Biochemist: Our target is a protein of the DUF7674 family from Alphaproteobacteria, and the stretch we have may be just one domain of it. Target sequence: MSAINISFCCHLAFIFPELLSLLEEHLKDNTGEILPHLLMYDYCQLVSNDLGNRPWHKELLHTLEKIYSETDDDISNLIAVSFIESIHFTNDLDNKYTSLLGPKLLKHYNLVFKGYKT
The binder is a nanobody, with both chains numbered sequentially as shown. Starting binder sequence: QVQLVESGGGLVQAGDSLTLSCAASGRTFILHGMGWFRQHPGKEREFVASINLRSGSTYYADSVKGRFTISRDDVKNMVYLQMNSLKPEDTAVYYCAASVVKHDRLYEKYANYWGQGTQVTVSS

This is the structural model for those sequences.
């Protein structure tokens, strides 16, 4: 468990109020505990729903790109493993994510879902 | 996407051992965890054991700690549940489950794939 990852999940719900109901539901489901990788997965599912049609989706993806580094830090691992690797596999969603992700996150996305070649 | 097939259930006597197997096929590279749940008649499904497919870390429900062991075969995409010192209270349908999300243990809400279930019956 990482206090840094817990704090980051909560901070995202502060910046993006659209995430707040997921945080509240998560706390109810988990007896008041935050499980950052599960919550980040839920955030990813919400952003993926109707992706690109809400300005806050693009702002959230830009925020994740800005914070993400290719070093082995807690927040970058949380973003890579539980947001990017949780992306839905439909053709329409794949095309939208490849047009919206910044270069660092797109590199990881391609590594996971398209192999290293592209 | 991913398919899970359990095997190894059956009728045994109290104190006996039994090994359950779960074969994963399809896009198994997306999985972060696999594990077992069980359901007693008329009860909600409960967690039994899970294994993190990336780290090898394992988790056990308190009721099975020390008696059950979860393991994997990386080559065959198999997960096993070795059940020792079985008790009548272990009687249930056992389900294999798998998840694409990283976790300290497998949670039912986040289990994306499920097997059909295999009956384990422990007579006294």
């Amino acid at each position: 468990m990482s206090a840094i990852n817990i704090s980051f999940c909560c901070h995202l719900a502060f910046i993006f109020p659209e995430l707040l109901s997921l945080l509240e539901e998560h706390l109810k489901d988990n007896t008041g505990e935050i499980l950052p990788h599960l919550l980040m997965y839920d955030y990813c599912q919400l952003v993926s729903n109707d992706l690109g049609n809400r300005p806050w989706h693009k702002e959230l993806l830009h925020t994740l790109e800005k914070i993400y580094s290719e070093t082995d830090d807690d927040i970058s691992n949380l973003i890579a493993v539980s947001f990017i690797e949780s992306i839905h596999f439909t053709n329409d969603l794949d095309n939208k994510y490849t047009s919206l992700l910044g270069p660092k996150l797109l590199k990881h996305y391609n590594l996971v879902f398209k192999g290293y070649k592209t | 996407q991913v398919q899970l097939v359990e095997s190894g259930g059956g009728l045994v006597q109290a104190g006996d051992s039994l090994t359950l197997s779960c074969a994963a096929s399809g896009r198994t590279f997306i999985l972060h965890g696999m594990g077992w749940f069980r359901q007693h008649p008329g009860k909600e499904r409960e967690f039994v054991a899970s294994i993190n497919l990336r780290s090898g870390s394992t988790y056990y429900a308190d009721s099975v700690k020390g008696r059950f062991t979860i393991s994997r075969d990386d080559v065959k995409n198999m997960v096993y549940l070795q059940m020792n010192s079985l008790k009548p209270e272990d009687t249930a349908v056992y389900y294999c489950a798998a998840s694409v999300v990283k976790h300290d243990r497998l949670y039912e809400k986040y289990a994306n794939y499920w097997g059909q279930g295999t009956q384990v019956t422990v007579s006294s």
Which part of the target does it face?

Structural biologist: A mostly helical patch. The target's L38 and Y41 offer greasy and aromatic surface, with L35 in a loop and H37, V81 and V112 nearby. Around them lie acidic residues: E25, D29, D42 and E85. The binder comes in mainly with CDR3, where V101, H103, Y107 and Y110 pack on L38, K102 packs on H37 and V81, and K109 forms a salt bridge with D29. Y110 also hydrogen-bonds to D42, and N112 to Y41. Keep in mind that the structures and the binding outcomes we discuss are all computed; none has been measured.

Biochemist: Let's start in CDR1. H32 only grazes the target's V81 and E85. What does the mutation H32K do?

Structural biologist: This variant is expected to be a stronger binder than the starting design. K32 packs on V81 and forms a salt bridge with E85, where the histidine made only slight contact. A likely reason is charge: lysine is reliably positive, and E85 is negative. K32 is carried forward in the current lead.

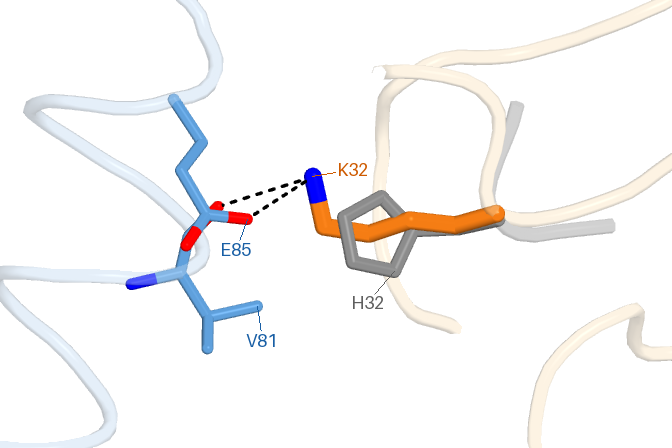
Close-up of H32K with the target's V81 and E85, showing the old side chain in gray, the new one in orange and the target's residues in blue. These views use one predicted model apiece and draw its polar contacts as dashes; the text goes by what most predictions agree on, which may be fewer bonds.

Biochemist: Now the far end of CDR3, with three mutations at once: K109N, Y110P and N112D. In the current lead, K109 pairs with D29, Y110 packs on L38, Y41 and D42 while hydrogen-bonding to D42, and N112 hydrogen-bonds to Y41.

Structural biologist: The modelled interaction gets much weaker, and the lead stays as it was. The binder is no longer placed with confidence, so none of the three new residues has contacts we can trust. Together the mutations remove a positive charge, an aromatic ring and a polar partner for Y41. The result can't say which loss matters most.

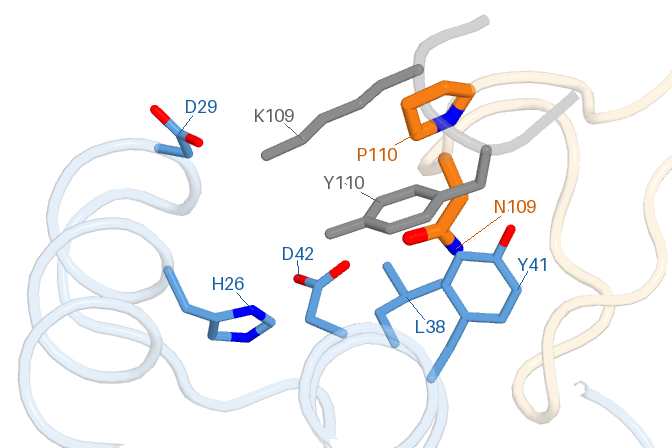
Close-up of Y110P and K109N, the variant laid onto the earlier design's pose, with the target's H26, D29, L38, Y41 and D42.

Biochemist: What about H103D alone? H103 sits in the middle of CDR3 and packs on the target's L38.

Structural biologist: It ranks far lower than the current lead, so H103 stays. Oddly, D103 is still modelled packing on L38, much as the histidine does. The listed contacts therefore don't explain the drop. An acidic group is a poor match for a leucine, but that is only a partial guess.

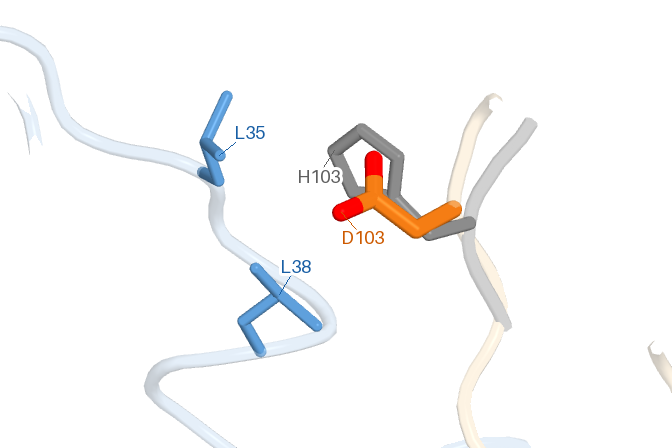
Close-up of H103D with the target's L35 and L38.

Biochemist: Back to Y110, this time on its own. Y110V keeps a greasy side chain but gives up the ring and the hydroxyl.

Structural biologist: A much weaker binder is expected, and the tyrosine is kept. Y110 packs on L38, Y41 and D42 and hydrogen-bonds to D42; with V110 the model settles on no reliable placement. Valine is smaller and can't form that side-chain hydrogen bond, which probably costs the design on both counts.

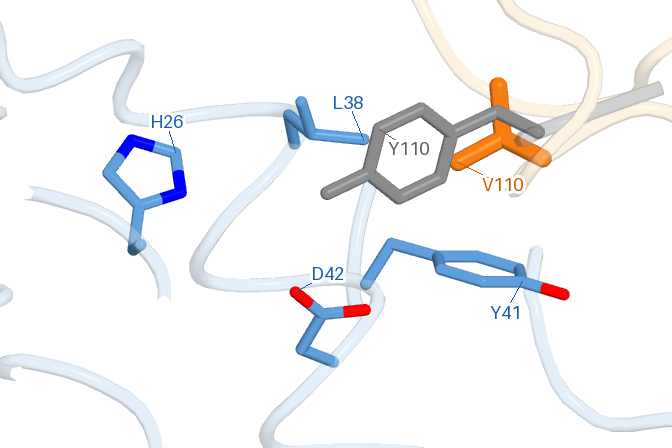
Close-up of Y110V with the target's H26, L38, Y41 and D42.

Biochemist: Next, a triple: F29S and K32Q in CDR1, with H103G in CDR3. F29 packs on V112, K32 packs on V81 and pairs with E85, and H103 packs on L38.

Structural biologist: Affinity is predicted to fall sharply, and all three mutations are dropped. No dependable contacts remain at any of these positions. The variant gives up a large aromatic, a positive charge and a whole side chain, so a loss is plausible, but the blame can't be divided among them.

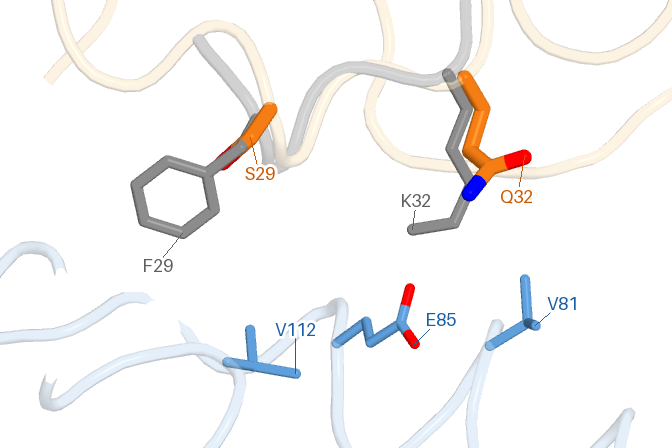
Close-up of K32Q and F29S with the target's V81, E85 and V112.

Biochemist: Y110F looks like a subtle test. The ring stays, and only the hydroxyl goes.

Structural biologist: Even so, this variant ranks far below the current lead. The tyrosine's packing on L38, Y41 and D42 and its hydrogen bond to D42 give way to a prediction without a trustworthy interface. Since phenylalanine keeps the ring, the inference is that the hydroxyl, and with it the bond to D42, matters a good deal.

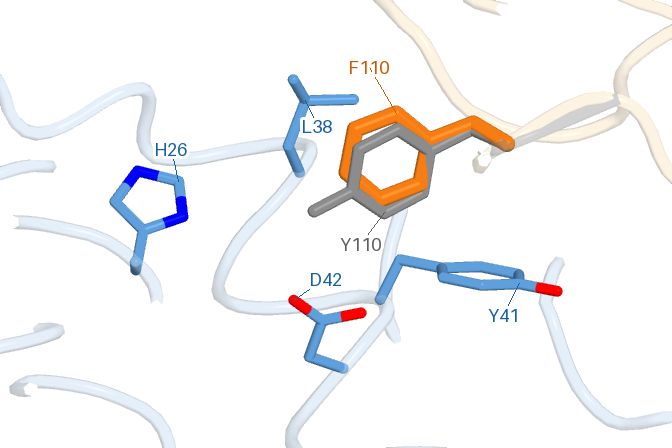
Close-up of Y110F, the variant laid onto the earlier design's pose, with the target's H26, L38, Y41 and D42.

Biochemist: Then consider the opposite trade, Y110D: a polar group that can hydrogen-bond, but no ring.

Structural biologist: That is expected to reduce affinity severely, so Y110 remains in the lead. The contacts with L38, Y41 and D42 can't be confidently recovered in the model. Aspartate lacks the ring that covers L38 and Y41, and it probably brings an unwelcome negative charge close to D42.

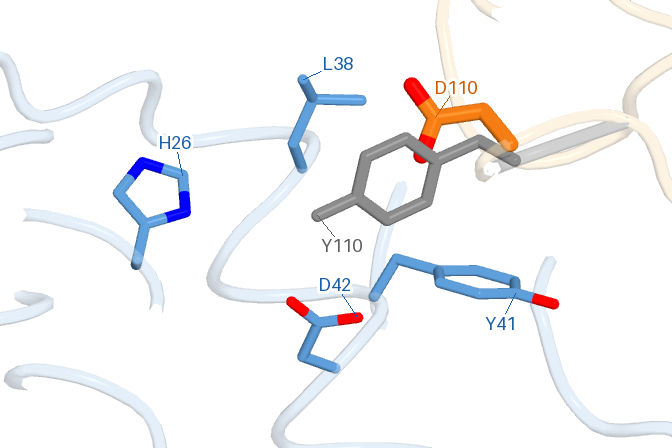
Close-up of Y110D, the variant laid onto the earlier design's pose, with the target's H26, L38, Y41 and D42.

Biochemist: And Y110W? Tryptophan is aromatic and larger, and its ring can still hydrogen-bond.

Structural biologist: The modelled interaction again gets much weaker, and the lead is unchanged. Where tyrosine packs on L38, Y41 and D42 and bonds to D42, tryptophan gives no confident arrangement. Its greater bulk may not suit a place that tyrosine fills, though without a reliable model that stays a guess.

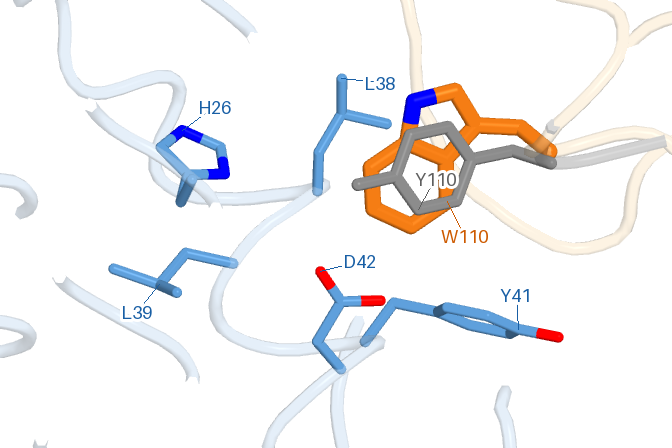
Close-up of Y110W, the variant laid onto the earlier design's pose, with the target's H26, L38, L39, Y41 and D42.

Biochemist: Let's move to N112, near the end of CDR3, which hydrogen-bonds to the target's Y41. What does N112A do?

Structural biologist: It is predicted to be a weaker binder, a clear step down though not among the steepest, and N112 stays. A112 still brushes Y41, but the hydrogen bond is gone. Alanine's side chain is small and nonpolar, so it can't replace that bond, which likely accounts for the loss.

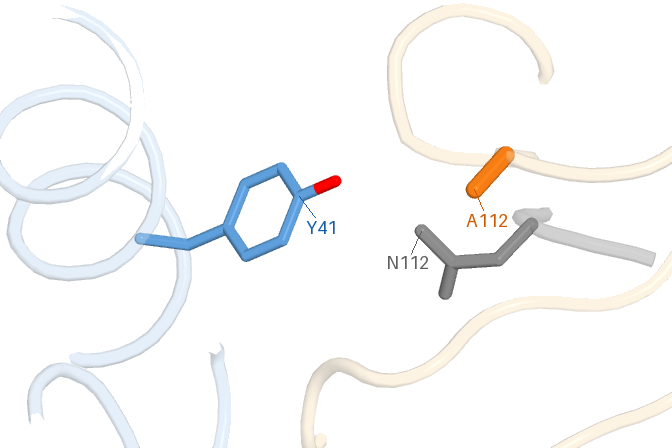
Close-up of N112A with the target's Y41.

Biochemist: At the other end of CDR3, V101 packs on L38 and Y41. V101A trims it while keeping it nonpolar.

Structural biologist: The cost is large: this variant ranks far lower, and V101 is retained. The packing on L38 and Y41 is replaced by a model too uncertain to read. Alanine is nonpolar too, so the likely difference is size, with less greasy surface to set against the leucine and the tyrosine.

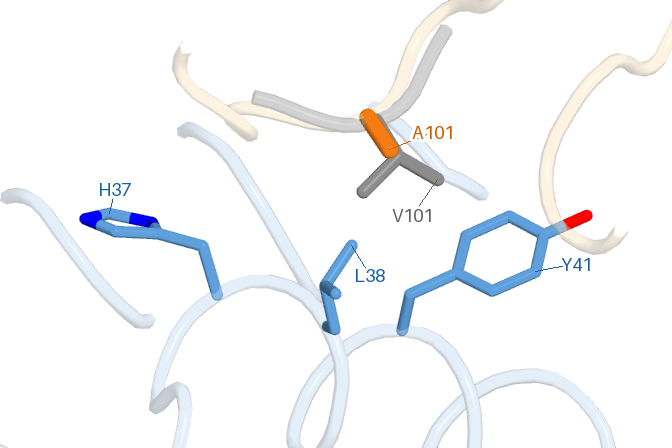
Close-up of V101A, the variant laid onto the earlier design's pose, with the target's H37, L38 and Y41.

Biochemist: Y110A strips that tyrosine down to almost nothing.

Structural biologist: Affinity is expected to drop heavily, and the mutation is not kept. Y110's packing on L38, Y41 and D42 and its hydrogen bond to D42 have no confident counterpart in the variant. Alanine has neither ring nor hydroxyl, so it can supply neither kind of contact.

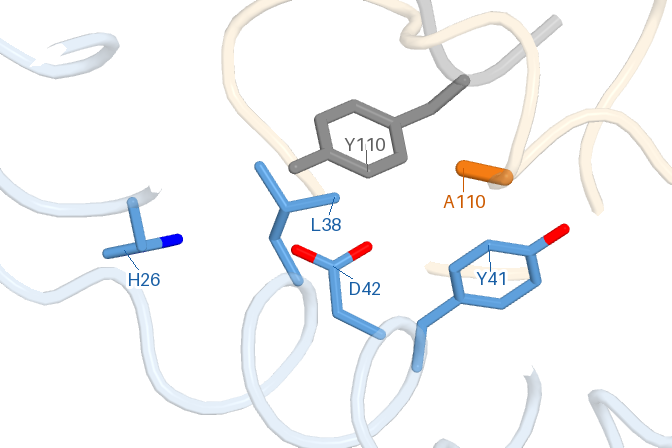
Close-up of Y110A with the target's H26, L38, Y41 and D42.

Biochemist: Return to CDR1, where K32 packs on V81 and pairs with E85. K32I favors the greasy neighbor over the acidic one.

Structural biologist: It is predicted to be a far weaker binder, so K32 stays. Isoleucine could in principle suit V81, yet the model shows no reliable contact with either residue. The probable reason is the missing positive charge, which leaves E85 without its partner.

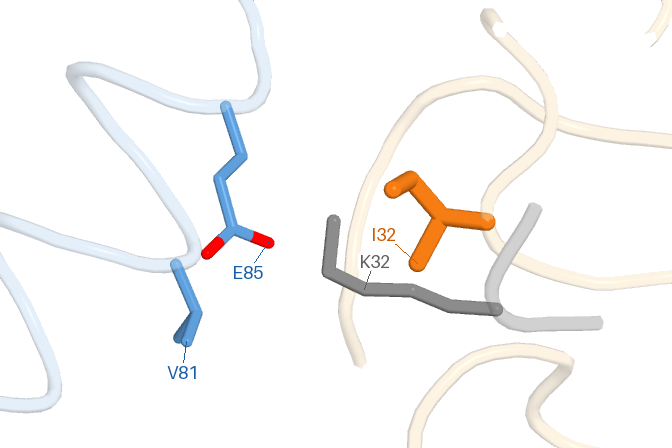
Close-up of K32I with the target's V81 and E85.

Biochemist: Here is another triple: K32N in CDR1, with K102Y and H103D in CDR3. In the current lead, K32 contacts V81 and E85, K102 packs on H37 and V81, and H103 packs on L38.

Structural biologist: This one ranks higher than the current lead, and all three mutations are carried forward. N32 and Y102 make only slight contact, with V81 and E85 and with H37 respectively. D103, however, packs on L35, H37 and L38, and its side chain hydrogen-bonds to the backbone of H37. Elsewhere, R54 gains packing on V81, V101 on H37 and Y107 on L35. The new contacts around D103 may outweigh the weakened ones. H103D alone fared badly, so its setting seems to matter, but this variant doesn't separate the three contributions.

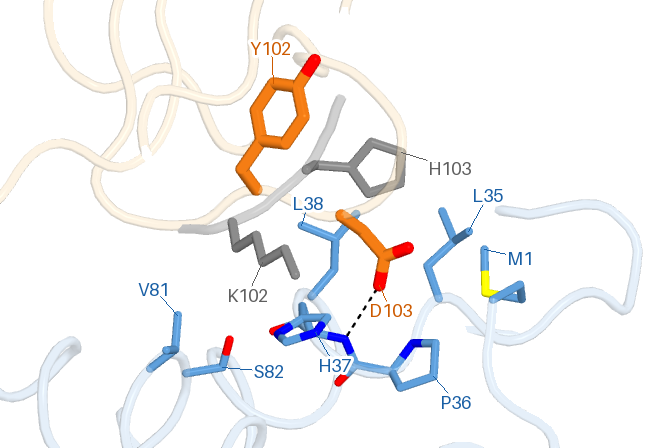
Close-up of H103D and K102Y with the target's M1, L35, P36, H37, L38, V81 and S82.

Biochemist: On that new lead, try Y107K, K109G and Y110R together. Y107 packs on L35 and L38, K109 pairs with D29, and Y110 keeps its contacts with L38, Y41 and D42.

Structural biologist: The modelled interaction collapses to a much weaker one, and the lead stands. None of the three positions keeps a confident contact. Two aromatic rings and the charge facing D29 all go, which fits a large loss, but the mutations came together and can't be ranked against one another.

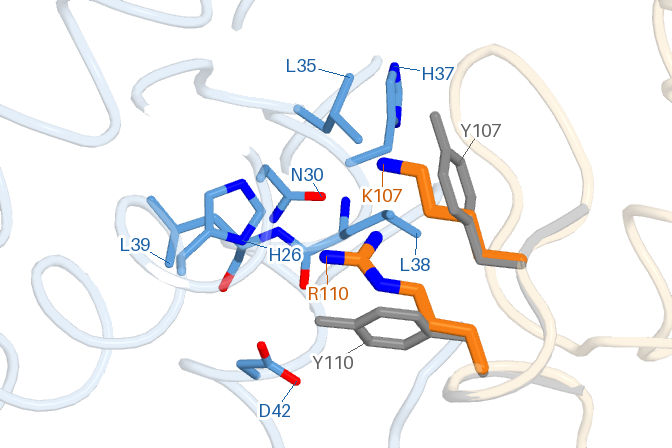
Close-up of Y110R and Y107K, the variant laid onto the earlier design's pose, with the target's N30, H26, L35, H37, L38, L39 and D42.

Biochemist: Y102 only skims H37. Does Y102K, which restores the earlier lysine while leaving N32 and D103 in place, change much?

Structural biologist: A great deal: it is expected to be a far weaker binder, and Y102 is kept. The light touch on H37 gives way to an unreliable placement. So slight a contact doesn't explain so large an effect. What the comparison does show is that, in this lead, D103 does well beside Y102 and poorly beside K102.

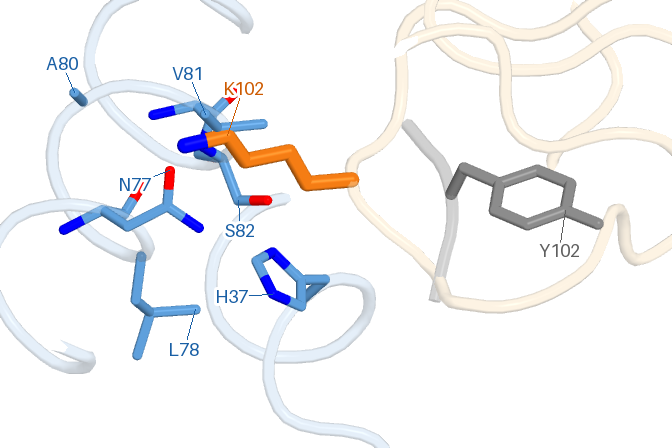
Close-up of Y102K, the variant laid onto the earlier design's pose, with the target's H37, N77, L78, A80, V81 and S82.

Biochemist: Y107R, by itself, swaps an aromatic that packs on L35 and L38 for a long, charged side chain.

Structural biologist: The variant ranks lower, by a plain margin rather than a huge one, and Y107 stays. R107 still packs on L38 but no longer on L35, while F29 gains packing on V112. That gain evidently doesn't make up the difference. A charged side chain is probably a poorer match than an aromatic ring for two leucines.

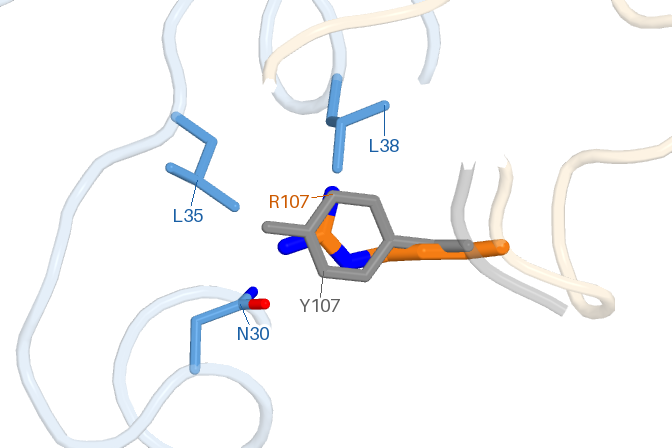
Close-up of Y107R with the target's N30, L35 and L38.

Biochemist: Finally, N32K puts lysine back in CDR1, now alongside Y102 and D103. N32 barely reaches V81 and E85.

Structural biologist: This is expected to enhance affinity over the current lead, and K32 is carried forward. It packs on V81 and E85 and forms a salt bridge with E85, while V101 loses its packing on H37. As before, the positive charge facing E85 is the likely benefit.

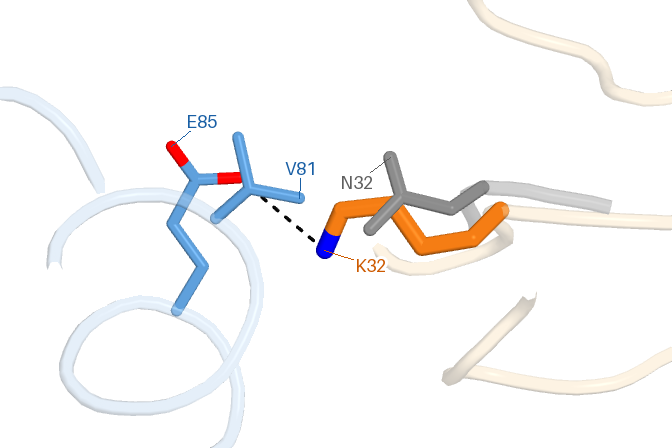
Close-up of N32K with the target's V81 and E85.

Biochemist: So which design comes out on top?

Structural biologist: This last one, which differs from the start by H32K, K102Y and H103D and is predicted to be a far stronger binder. Best design sequence: QVQLVESGGGLVQAGDSLTLSCAASGRTFILKGMGWFRQHPGKEREFVASINLRSGSTYYADSVKGRFTISRDDVKNMVYLQMNSLKPEDTAVYYCAASVVYDDRLYEKYANYWGQGTQVTVSS

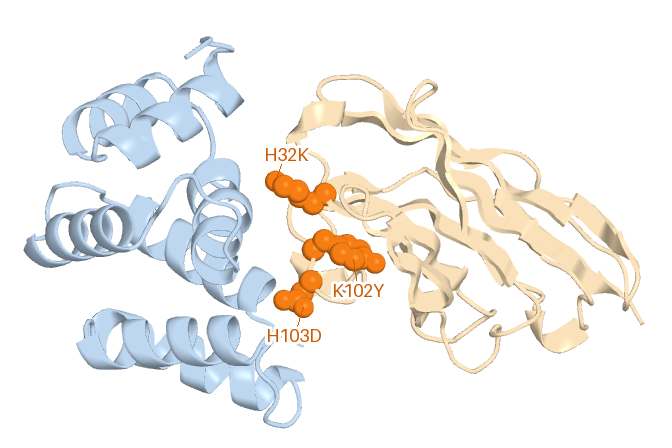
The whole final complex, with the target in pale blue, the binder in pale orange and the side chains that differ from the start as orange spheres.

Biochemist: What, then, does this target want from a binder?

Structural biologist: The predictions favor a greasy, aromatic center with well-placed charges around it. Y110 is the most thoroughly tested position: valine, phenylalanine, aspartate, tryptophan and alanine each cost a great deal alone, so both its ring and its hydroxyl appear to be needed against L38, Y41 and D42. V101 should keep its bulk on L38 and Y41, and Y107 should stay aromatic against L35 and L38.

Position 32 favors a positive charge facing E85: lysine beats histidine and asparagine, and isoleucine does badly. R54 also pairs with E85 in the final model, and K109 with E25 and D29, but R54 was never changed and K109 only alongside other mutations, so their individual worth is less certain. N112 is worth keeping on the evidence of N112A, although its bond to Y41 is not among the final model's main contacts.

Positions 102 and 103 are best treated as a pair. Aspartate at 103 can bond to the backbone of H37, but it ranks well only with tyrosine at 102, and the contacts don't fully say why. What to avoid is trimming V101, altering Y110 even modestly, or giving up the positive charge near E85.